The target is a dinitrogenase iron-molybdenum cofactor biosynthesis domain-containing protein from Actinomycetota: MIIATPIDPEGRSAHSWGKAQWIGVADVRDGSVADWTVHEVRWDESHDAGTHGSHHARVVRFLKEQQIEAVVVDHVGDGMARTLHTMGIPTLQSSPGYAQASVLAALRGHHL

The starting binder is an antibody Fv: VH: EVQLQQSGADLVKPGASVKLSCTASGFTFTNRSIHWVKQRPEQGLEWIGRINLKDGDTKYDPKFQGKATITTDTSSNTAYLQLSSLTSEDTAVYYCASKAPGLPGGLAYWGQGTSVTVSS VL: DIQMTQSPASLSASVGETVTITCRASGNIINSLAWYQQKQGKSPQLLVYSASKLADGVPSRFSGSGSGTQYSLKINSLQPEDFGSYYCQHFANYPRTFGGGTKLEIK

Here is the predicted structure of the unmutated complex.
Amino acid sequence: MIIATPIDPEGRSAHSWGKAQWIGVADVRDGSVADWTVHEVRWDESHDAGTHGSHHARVVRFLKEQQIEAVVVDHVGDGMARTLHTMGIPTLQSSPGYAQASVLAALRGHHL
Amino acid sequence: EVQLQQSGADLVKPGASVKLSCTASGFTFTNRSIHWVKQRPEQGLEWIGRINLKDGDTKYDPKFQGKATITTDTSSNTAYLQLSSLTSEDTAVYYCASKAPGLPGGLAYWGQGTSVTVSS
Amino acid sequence: DIQMTQSPASLSASVGETVTITCRASGNIINSLAWYQQKQGKSPQLLVYSASKLADGVPSRFSGSGSGTQYSLKINSLQPEDFGSYYCQHFANYPRTFGGGTKLEIK
């Protein structure tokens, strides 16, 4: 299952999805992280710079290119929540600490 | 205990192809990737690519696309590295390697290496 | 693609000394870094993963540190068995590139 989560420069769970600077992408198989990549997306900059539609388009393109099946987040704004819902991508609650552990904990809580 | 067993040394002619093998034992069958790494004589390590043993998904360093083809046989837990159109620059030791389960990265298990010599 | 610049390329030291090897990434790799030791004629061995976590069985005289684009491996109180080559590798994205290596020689 391919999971995206916002991360900070130390690899910990970050608060905001829509303004994330970095996104970690986990391939979770049999209760462990089989593969991990980090992506500098700078959504904080695109959130403030372009049109509202161009920011959402950048987020949608990332989700499609990375084949994201769920997101693990602390906070997501209403516009982004609707976008994720429309794409059929569930949102799961993150926990404080290292992002990979947060992803695994979120998936255990949903028995997925 | 995880072990990676590699095929024996090869002496080959320029322009030929060679297929190296790496057989994994002690793995849980699923969720294992085998990485291939090149080391020319007295040179550093170069990451070639990796394959997921369950579904055959591959990633390559672009420098090796067209040169290297990584495949798998899940029935025998074996990964293969095929090198085509061999030149003297392909003379190297080739390692297979794998991460430990539960590690986010880092290659914890290494094969013994296979020496490939391309002679003129 | 992220390039790893490792320094120094070679280093001479005596048993008992402390040495530091560095790797610089061309982009932020967010602690997605491993260190390896390779003795002559042998396969590489994992020393450190996630920038600072020691692999099983690795002596505590080895330590990894750093963040962002700058990372270091420190070897305290060198032992005879520590001489050899050292490599960093990132796993932040593909390709999983290695640094150029550091050859650590006995003085």
């Amino acid at each position: 299952m391919i999971i995206a989560t916002p991360i900070d420069p130390e690899g910990r769970s970050a608060h905001s999805w829509g303004k994330a600077q970095w996104i970690g992408v986990a391939d979770v198989r049999d209760g462990s992280v089989a593969d991990w990549t980090v992506h500098e997306v700078r959504w904080d900059e695109s959130h403030d710079a372009g049109t509202h539609g161009s920011h959402h388009a950048r987020v949608v393109r990332f989700l499609k290119e990375q084949q994201i099946e769920a997101v693990v987040v602390d906070h997501v704004g209403d516009g982004m929540a609707r976008t994720l819902h429309t794409m059929g991508i569930p949102t799961l609650q993150s926990s404080p600490g290292y992002a990979q552990a947060s992803v695994l904990a979120a998936l255990r809580g949903h028995h997925l | 205990e995880v072990q990676l067993q590699q095929s024996g040394a090869d002496l080959v002619k320029p322009g030929a192809s060679v297929k190296l093998s790496c057989t994994a034992s002690g793995f849980t069958f699923t969720n294992r990737s085998i990485h291939w790494v090149k080391q020319r004589p007295e040179q550093g390590l170069e990451w070639i690519g990796r394959i997921n043993l369950k579904d055959g998904d591959t990633k390559y360093d672009p420098k090796f696309q067209g040169k290297a083809t990584i495949t798998t046989d899940t029935s025998s837990n074996t990964a293969y590295l095929q090198l085509s159109s061999l030149t003297s620059e392909d003379t190297a030791v080739y390692y297979c390697a794998s991460k430990a389960p539960g590690l986010p990265g880092g290659l914890a298990y290494w094969g013994q290496g296979t020496s490939v010599t391309v002679s003129s | 693609d992220i390039q790893m610049t490792q320094s120094p390329a070679s280093l001479s030291a005596s048993v008992g000394e402390t040495v530091t090897i560095t790797c610089r990434a061309s982009g932020n790799i967010i602690n997605s870094l491993a260190w390896y030791q390779q003795k002559q004629g042998k396969s590489p061995q994992l020393l450190v993963y996630s920038a600072s976590k020691l692999a099983d069985g690795v002596p505590s005289r080895f330590s990894g540190s750093g963040s962002g684009t700058q990372y270091s491996l420190k070897i305290n109180s060198l032992q005879p068995e520590d001489f050899g080559s050292y490599y960093c590798q990132h796993f932040a994205n593909y390709p999983r590139t290695f640094g150029g290596g550091t050859k650590l020689e006995i003085k």

The site spans target strands carrying Ile7, Trp22, Arg29 and Val33 through Val38, neighboring loops, and the helical residue Gln100. The heavy chain (HC) mainly faces Arg29 through Asp35, while the light chain (LC) covers Asp35 through Val38 and a patch around Pro9. Each chain is numbered sequentially, and residues without an HC or LC label belong to the target. All structures and binding effects are predictions from modelled interfaces, not measurements.

## Trial 1: LC R96H

The predicted effect of LC R96H on binding is unfavorable. In the parent sequence, the best design so far, LC Arg96 in CDR-L3 forms a salt bridge with Asp35 and a hydrogen bond to the Trp36 backbone. The variant cannot be placed reliably on the target. Histidine, shorter and usually uncharged, probably cannot sustain these interactions, and arginine stays.

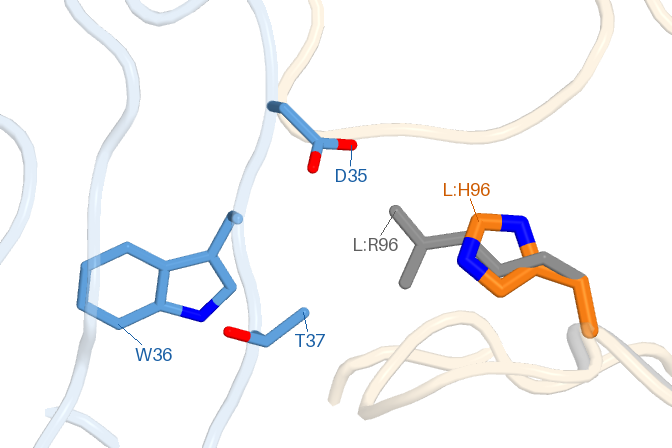
LC R96H is laid onto the parent pose near Asp35, Trp36 and Thr37, with the old side chain gray, the new one orange and the target blue. Throughout, dashed lines are the polar contacts of just the one model drawn; the discussion ignores those that don't recur across predictions.

## Trial 2: LC I30Q

Against the parent sequence, LC I30Q likely wins on predicted binding and is carried forward. LC Ile30, in CDR-L1, rests against Ile7, Pro9, Trp22 and Val38. Glutamine keeps this packing except at Trp22, and its backbone now hydrogen-bonds to that of Gly11. Its flexible side chain may let the loop settle closer, offsetting lost contacts of HC Asn31 with Asp30 and LC Tyr94 with Thr37.

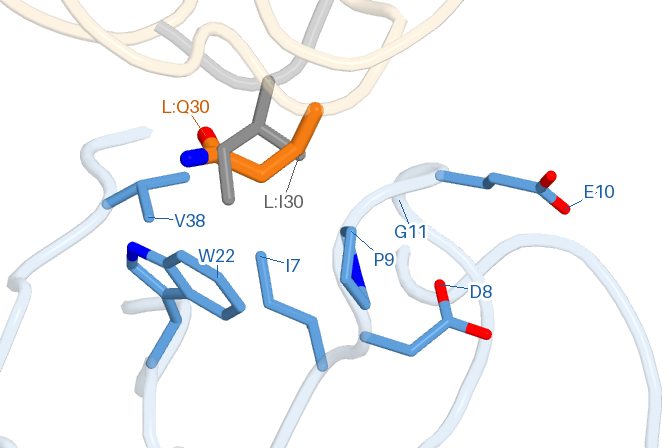
LC I30Q is shown with Ile7, Pro9, Gly11, Trp22 and Val38.

## Trial 3: HC D55S and LC A92L

The binder receives HC D55S and LC A92L, and predicted binding declines sharply. In the parent sequence, HC Asp55 in CDR-H2 pairs with the charge of Arg29, and LC Ala92 in CDR-L3 makes a main-chain hydrogen bond with Val38. The variant has no dependable binding geometry. Lost charge or added bulk could be responsible, and neither edit is kept.

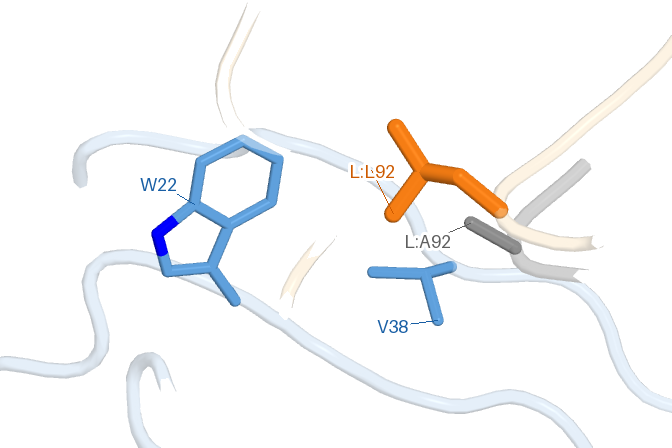
LC A92L is shown with Trp22 and Val38.

## Trial 4: LC N31A and LC Y94L

The LC N31A and LC Y94L substitutions greatly reduce predicted affinity and are dropped. LC Asn31 in CDR-L1 lies against Glu10, while LC Tyr94 in CDR-L3 both packs against Asp35 and hydrogen-bonds to it. No clear orientation emerges for the variant. Both edits remove polar groups beside acidic residues, a plausible cost that cannot be assigned to either alone.

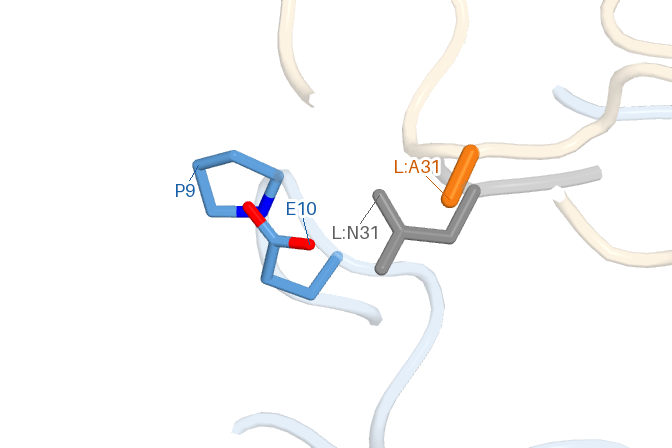
LC N31A is shown with Pro9 and Glu10.

## Trial 5: HC K99L and LC Q30F

HC K99L with LC Q30F has essentially no predicted effect on binding. In CDR-H3, leucine gives up the hydrogen bond from HC Lys99 to the Val33 backbone. LC Phe30 adds Trp22 to the packing made by glutamine but loses the Gly11 bond. The HC Pro104 backbone bond to Gln100 and the LC Asn28 contact with Trp22 also disappear. Aromatic packing may balance these losses, and the parent sequence stands.

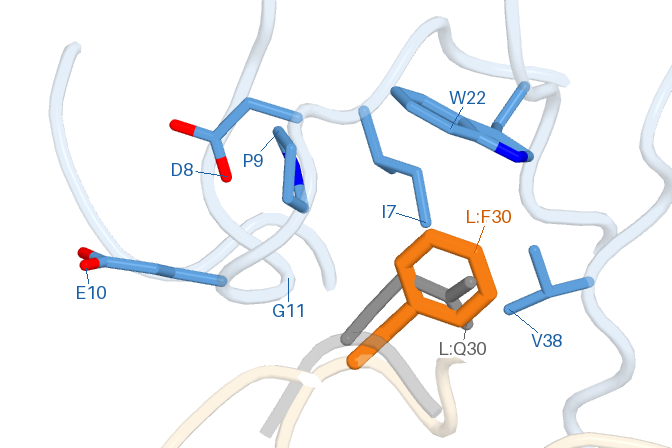
LC Q30F is shown with Ile7, Pro9, Gly11, Trp22 and Val38.

## Trial 6: LC S52K and LC A92V

Against the parent sequence, LC S52K with LC A92V likely loses on predicted binding and is discarded. LC Ser52 in CDR-L2 only grazes Tyr98, whereas LC Ala92 bonds to the Val38 backbone. The variant's placement is too uncertain to assign contacts. A larger residue may disturb that backbone pairing, though the new lysine could also be responsible.

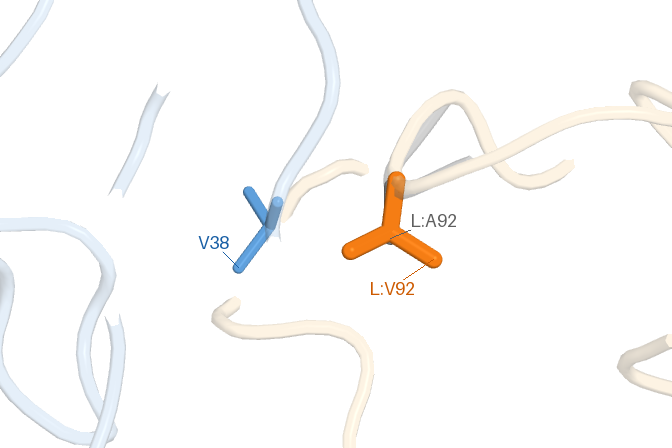
LC A92V is shown with Val38.

## Trial 7: HC D55Y

With the edit HC D55Y, predicted binding is about unchanged, so aspartate stays. Tyrosine replaces the Arg29 salt bridge with packing against Arg29 and a hydrogen bond to Asp30. HC Asp57 takes over the salt bridge and HC Asn31 gains a bond to the Arg29 backbone, while HC Lys99 releases Val33. The neighboring acid appears to compensate for the missing charge.

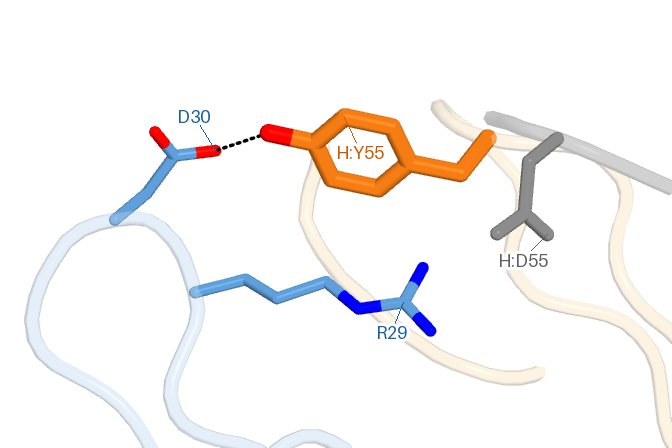
HC D55Y is shown with Arg29 and Asp30.

## Trial 8: HC N52L

The HC N52L substitution enhances predicted affinity and joins the parent sequence. HC Asn52 in CDR-H2 began with a hydrogen bond to Arg29, but by now makes only a glancing contact. Leucine instead packs against Asp35. The gain plausibly comes from exchanging an underused amide for a nonpolar group that fits against the strand.

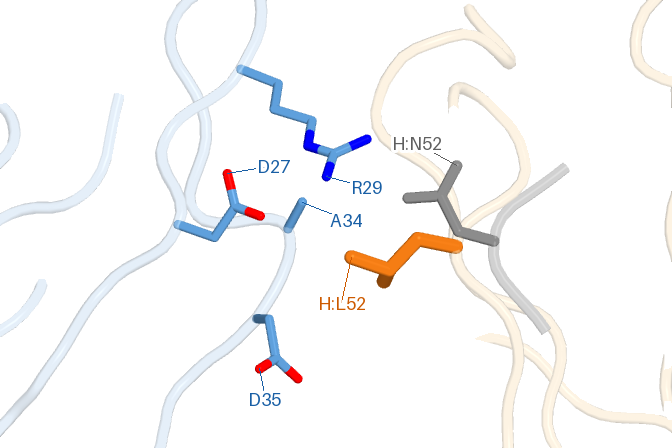
HC N52L is shown with Asp27, Arg29, Ala34 and Asp35.

## Trial 9: HC K54Q and LC K53N

The predicted effect of HC K54Q with LC K53N is favorable, and both are retained. HC Lys54 in CDR-H2 lies against Arg29, bringing like charges together; neutral glutamine hydrogen-bonds to it instead. In CDR-L2, asparagine gives up the packing of LC Lys53 against Tyr98. LC Tyr94 regains Thr37, and HC Lys99 loses its Val33 bond. Relief of repulsion is a reasonable explanation, but neither edit is tested alone.

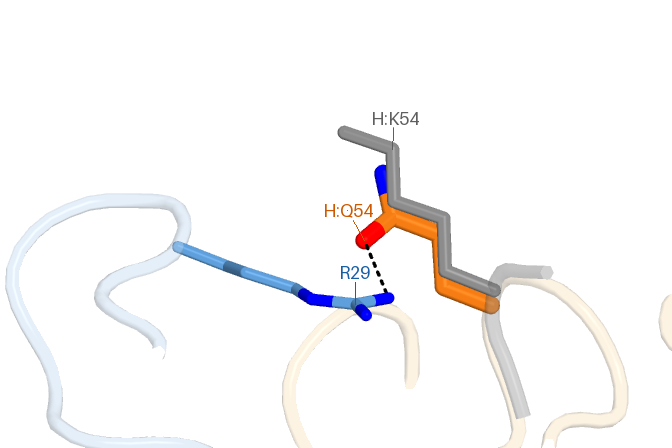
HC K54Q is shown with Arg29.

## Trial 10: HC L103S and LC N31G

HC L103S with LC N31G likely loses to the parent sequence by a wide margin in predicted binding and is set aside. HC residue 103, in CDR-H3, only brushes Gln100 before and after. Glycine reduces the packing of LC Asn31 against Glu10 to faint contact with Pro9 and Glu10, and LC Tyr94 loses Thr37. New hydrogen bonds from HC Lys99 to Val33 and LC Gly68 to Pro9 evidently do not compensate.

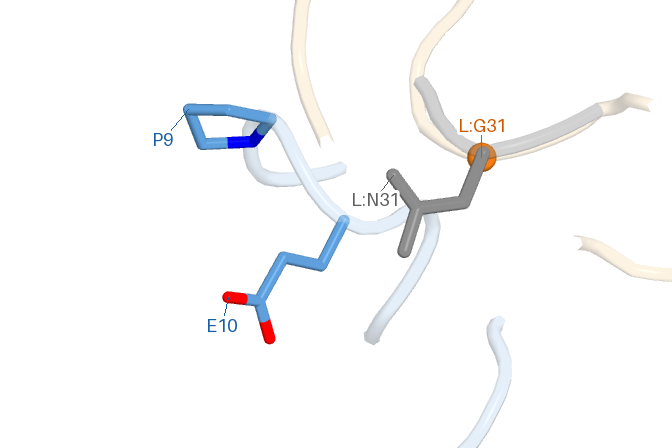
LC N31G is shown with Pro9 and Glu10.

## Trial 11: LC S50G

The edit LC S50G brings no appreciable change in predicted binding, and serine remains. Either residue at this CDR-L2 position just skims Tyr98, suggesting that the hydroxyl contributes little. HC Asn31 loses its Arg29 backbone bond and LC Tyr94 its Thr37 contact, without evident cost.

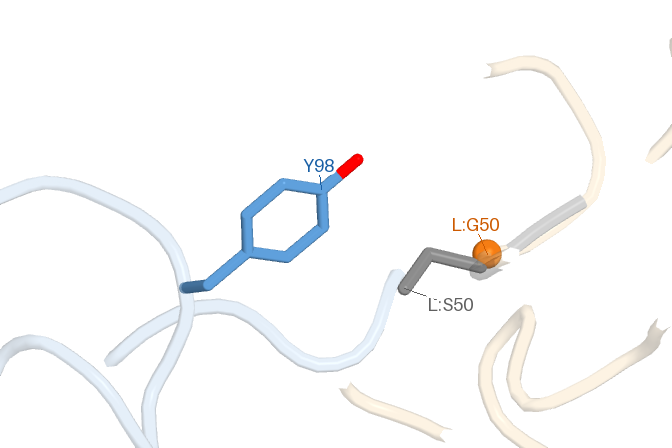
LC S50G is shown with Tyr98.

## Trial 12: HC L103M and LC N31G

The HC L103M and LC N31G substitutions strongly reduce predicted affinity and are not kept. Methionine loses leucine's faint contact with Gln100, and glycine again loosens the packing against Glu10. LC Ser52, LC Ser67 and LC Gly68 engage Tyr98, Glu10 and Pro9, respectively, but HC Thr30 releases Asp30 and HC Asn31 releases Arg29. The glycine shared with trial 10 is suspect, although both variants also replace HC Leu103.

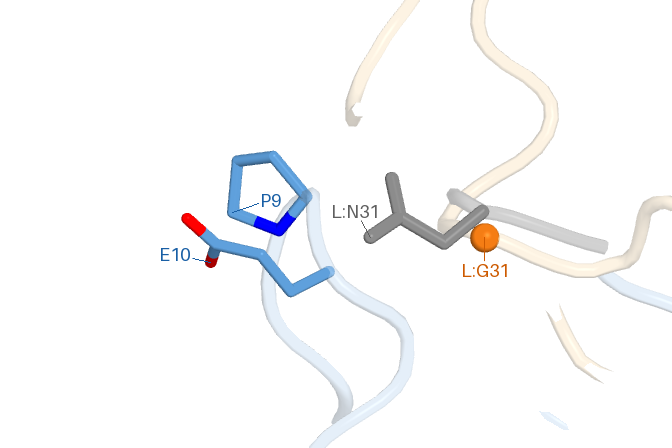
LC N31G is shown with Pro9 and Glu10.

## Trial 13: HC R32T and LC A92F

HC R32T with LC A92F is predicted to be highly unfavorable, so the parent sequence stands. HC residue 32, in CDR-H1, has no persistent target contact in either form. LC Phe92 keeps alanine's backbone bond to Val38 and adds packing there, but the binder shifts, parting HC Asn31 from Arg29 and LC Asn28 from Trp22. The ring may force this movement, though the HC edit could contribute.

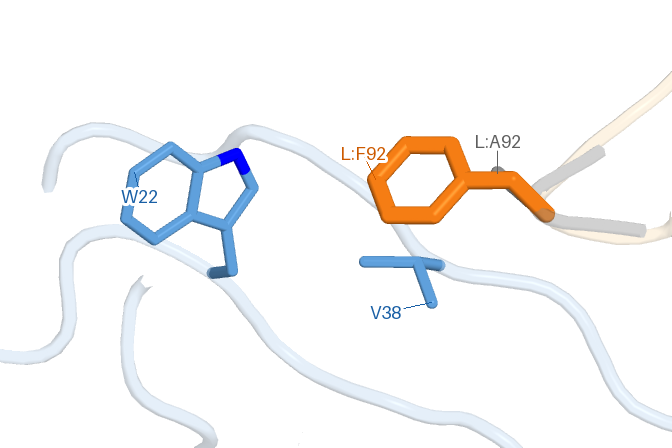
LC A92F is shown with Trp22 and Val38.

## Trial 14: LC S32N

Against the parent sequence, LC S32N likely ties on predicted binding and is not adopted. LC Ser32 in CDR-L1 makes marginal contact with Trp36. Asparagine also reaches Val38, but its amide bonds to neither. A new hydrogen bond between LC Asn53 and Tyr98 brings no clear benefit.

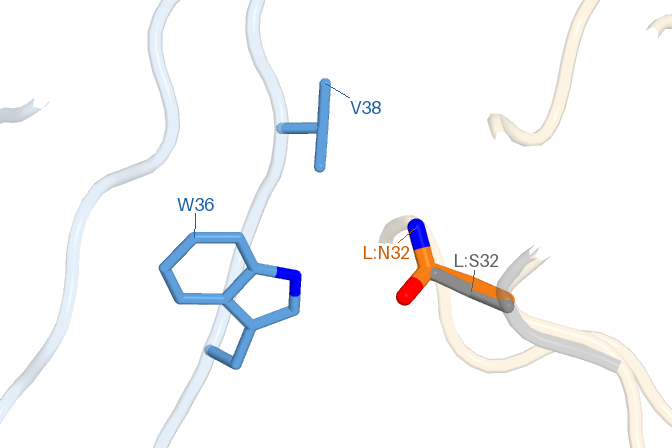
LC S32N is shown with Trp36 and Val38.

## Trial 15: LC S32N and LC F91Y

The binder receives LC S32N and LC F91Y, and predicted binding improves, so both are carried forward. Where serine only brushed Trp36, LC Asn32 now hydrogen-bonds to it. LC residue 91, in CDR-L3, touches Trp36 lightly as either phenylalanine or tyrosine. Since LC S32N alone is neutral, the tyrosine appears to matter, perhaps by orienting the amide. Whether it would help without asparagine is untested.

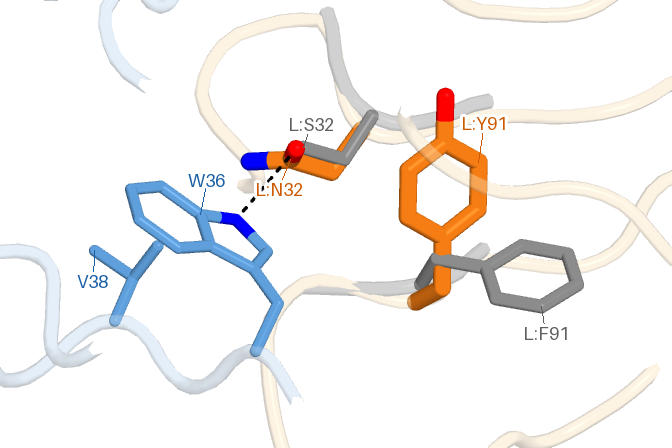
LC S32N and LC F91Y are shown with Trp36 and Val38.

## Trial 16: HC N31Q and LC N31L

The HC N31Q and LC N31L substitutions markedly reduce predicted affinity and are dropped. HC Asn31 in CDR-H1 lies against Arg29 and hydrogen-bonds to its backbone and to Ser32. The longer glutamine bonds to the Asp30 backbone instead, resting against Asp30 and Ser32. LC Leu31 preserves the Glu10 packing, but LC Gln30 loses Gly11 and Val38, and LC Tyr94 loses Thr37. Either edit may unsettle the fit.

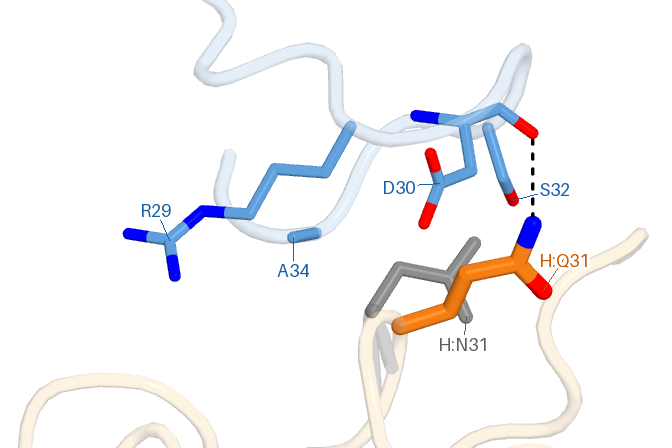
HC N31Q is shown with Arg29, Asp30, Ser32 and Ala34.

## What the target wants from a binder

The best design comes from trial 15 and combines HC N52L and K54Q with LC I30Q, S32N, K53N and F91Y. Its interface is modelled with confidence, and its predicted binding is far better than at the start.

Final sequence: VH: EVQLQQSGADLVKPGASVKLSCTASGFTFTNRSIHWVKQRPEQGLEWIGRILLQDGDTKYDPKFQGKATITTDTSSNTAYLQLSSLTSEDTAVYYCASKAPGLPGGLAYWGQGTSVTVSS VL: DIQMTQSPASLSASVGETVTITCRASGNIQNNLAWYQQKQGKSPQLLVYSASNLADGVPSRFSGSGSGTQYSLKINSLQPEDFGSYYCQHYANYPRTFGGGTKLEIK

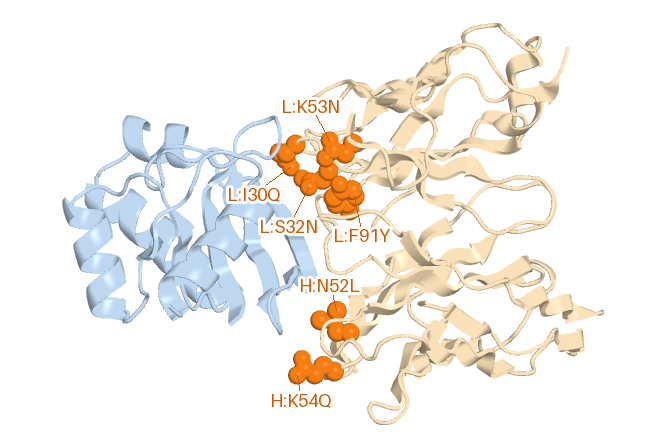
The final complex is shown with the target pale blue, the binder pale orange and the changed side chains as orange spheres.

The predictions favor positive and polar partners for Asp35, supplied by HC Arg50, LC Arg96 and LC Tyr94, with nonpolar leucine at HC 52. Near Arg29 they favor a neutral hydrogen-bonding residue at HC 54, asparagine at HC 31 and a nearby acid, although HC 55 tolerates tyrosine. The patch around Pro9 suits glutamine at LC 30, which combines packing with a backbone bond to Gly11. Trp36 suits LC Asn32 accompanied by LC Tyr91.

The predictions disfavor histidine in place of LC Arg96. They also argue against enlarging LC Ala92 beside Val38 or replacing LC Asn31 beside Glu10. Every such variant is predicted to bind more weakly, but each carries a second edit, so these last two cautions remain inferences.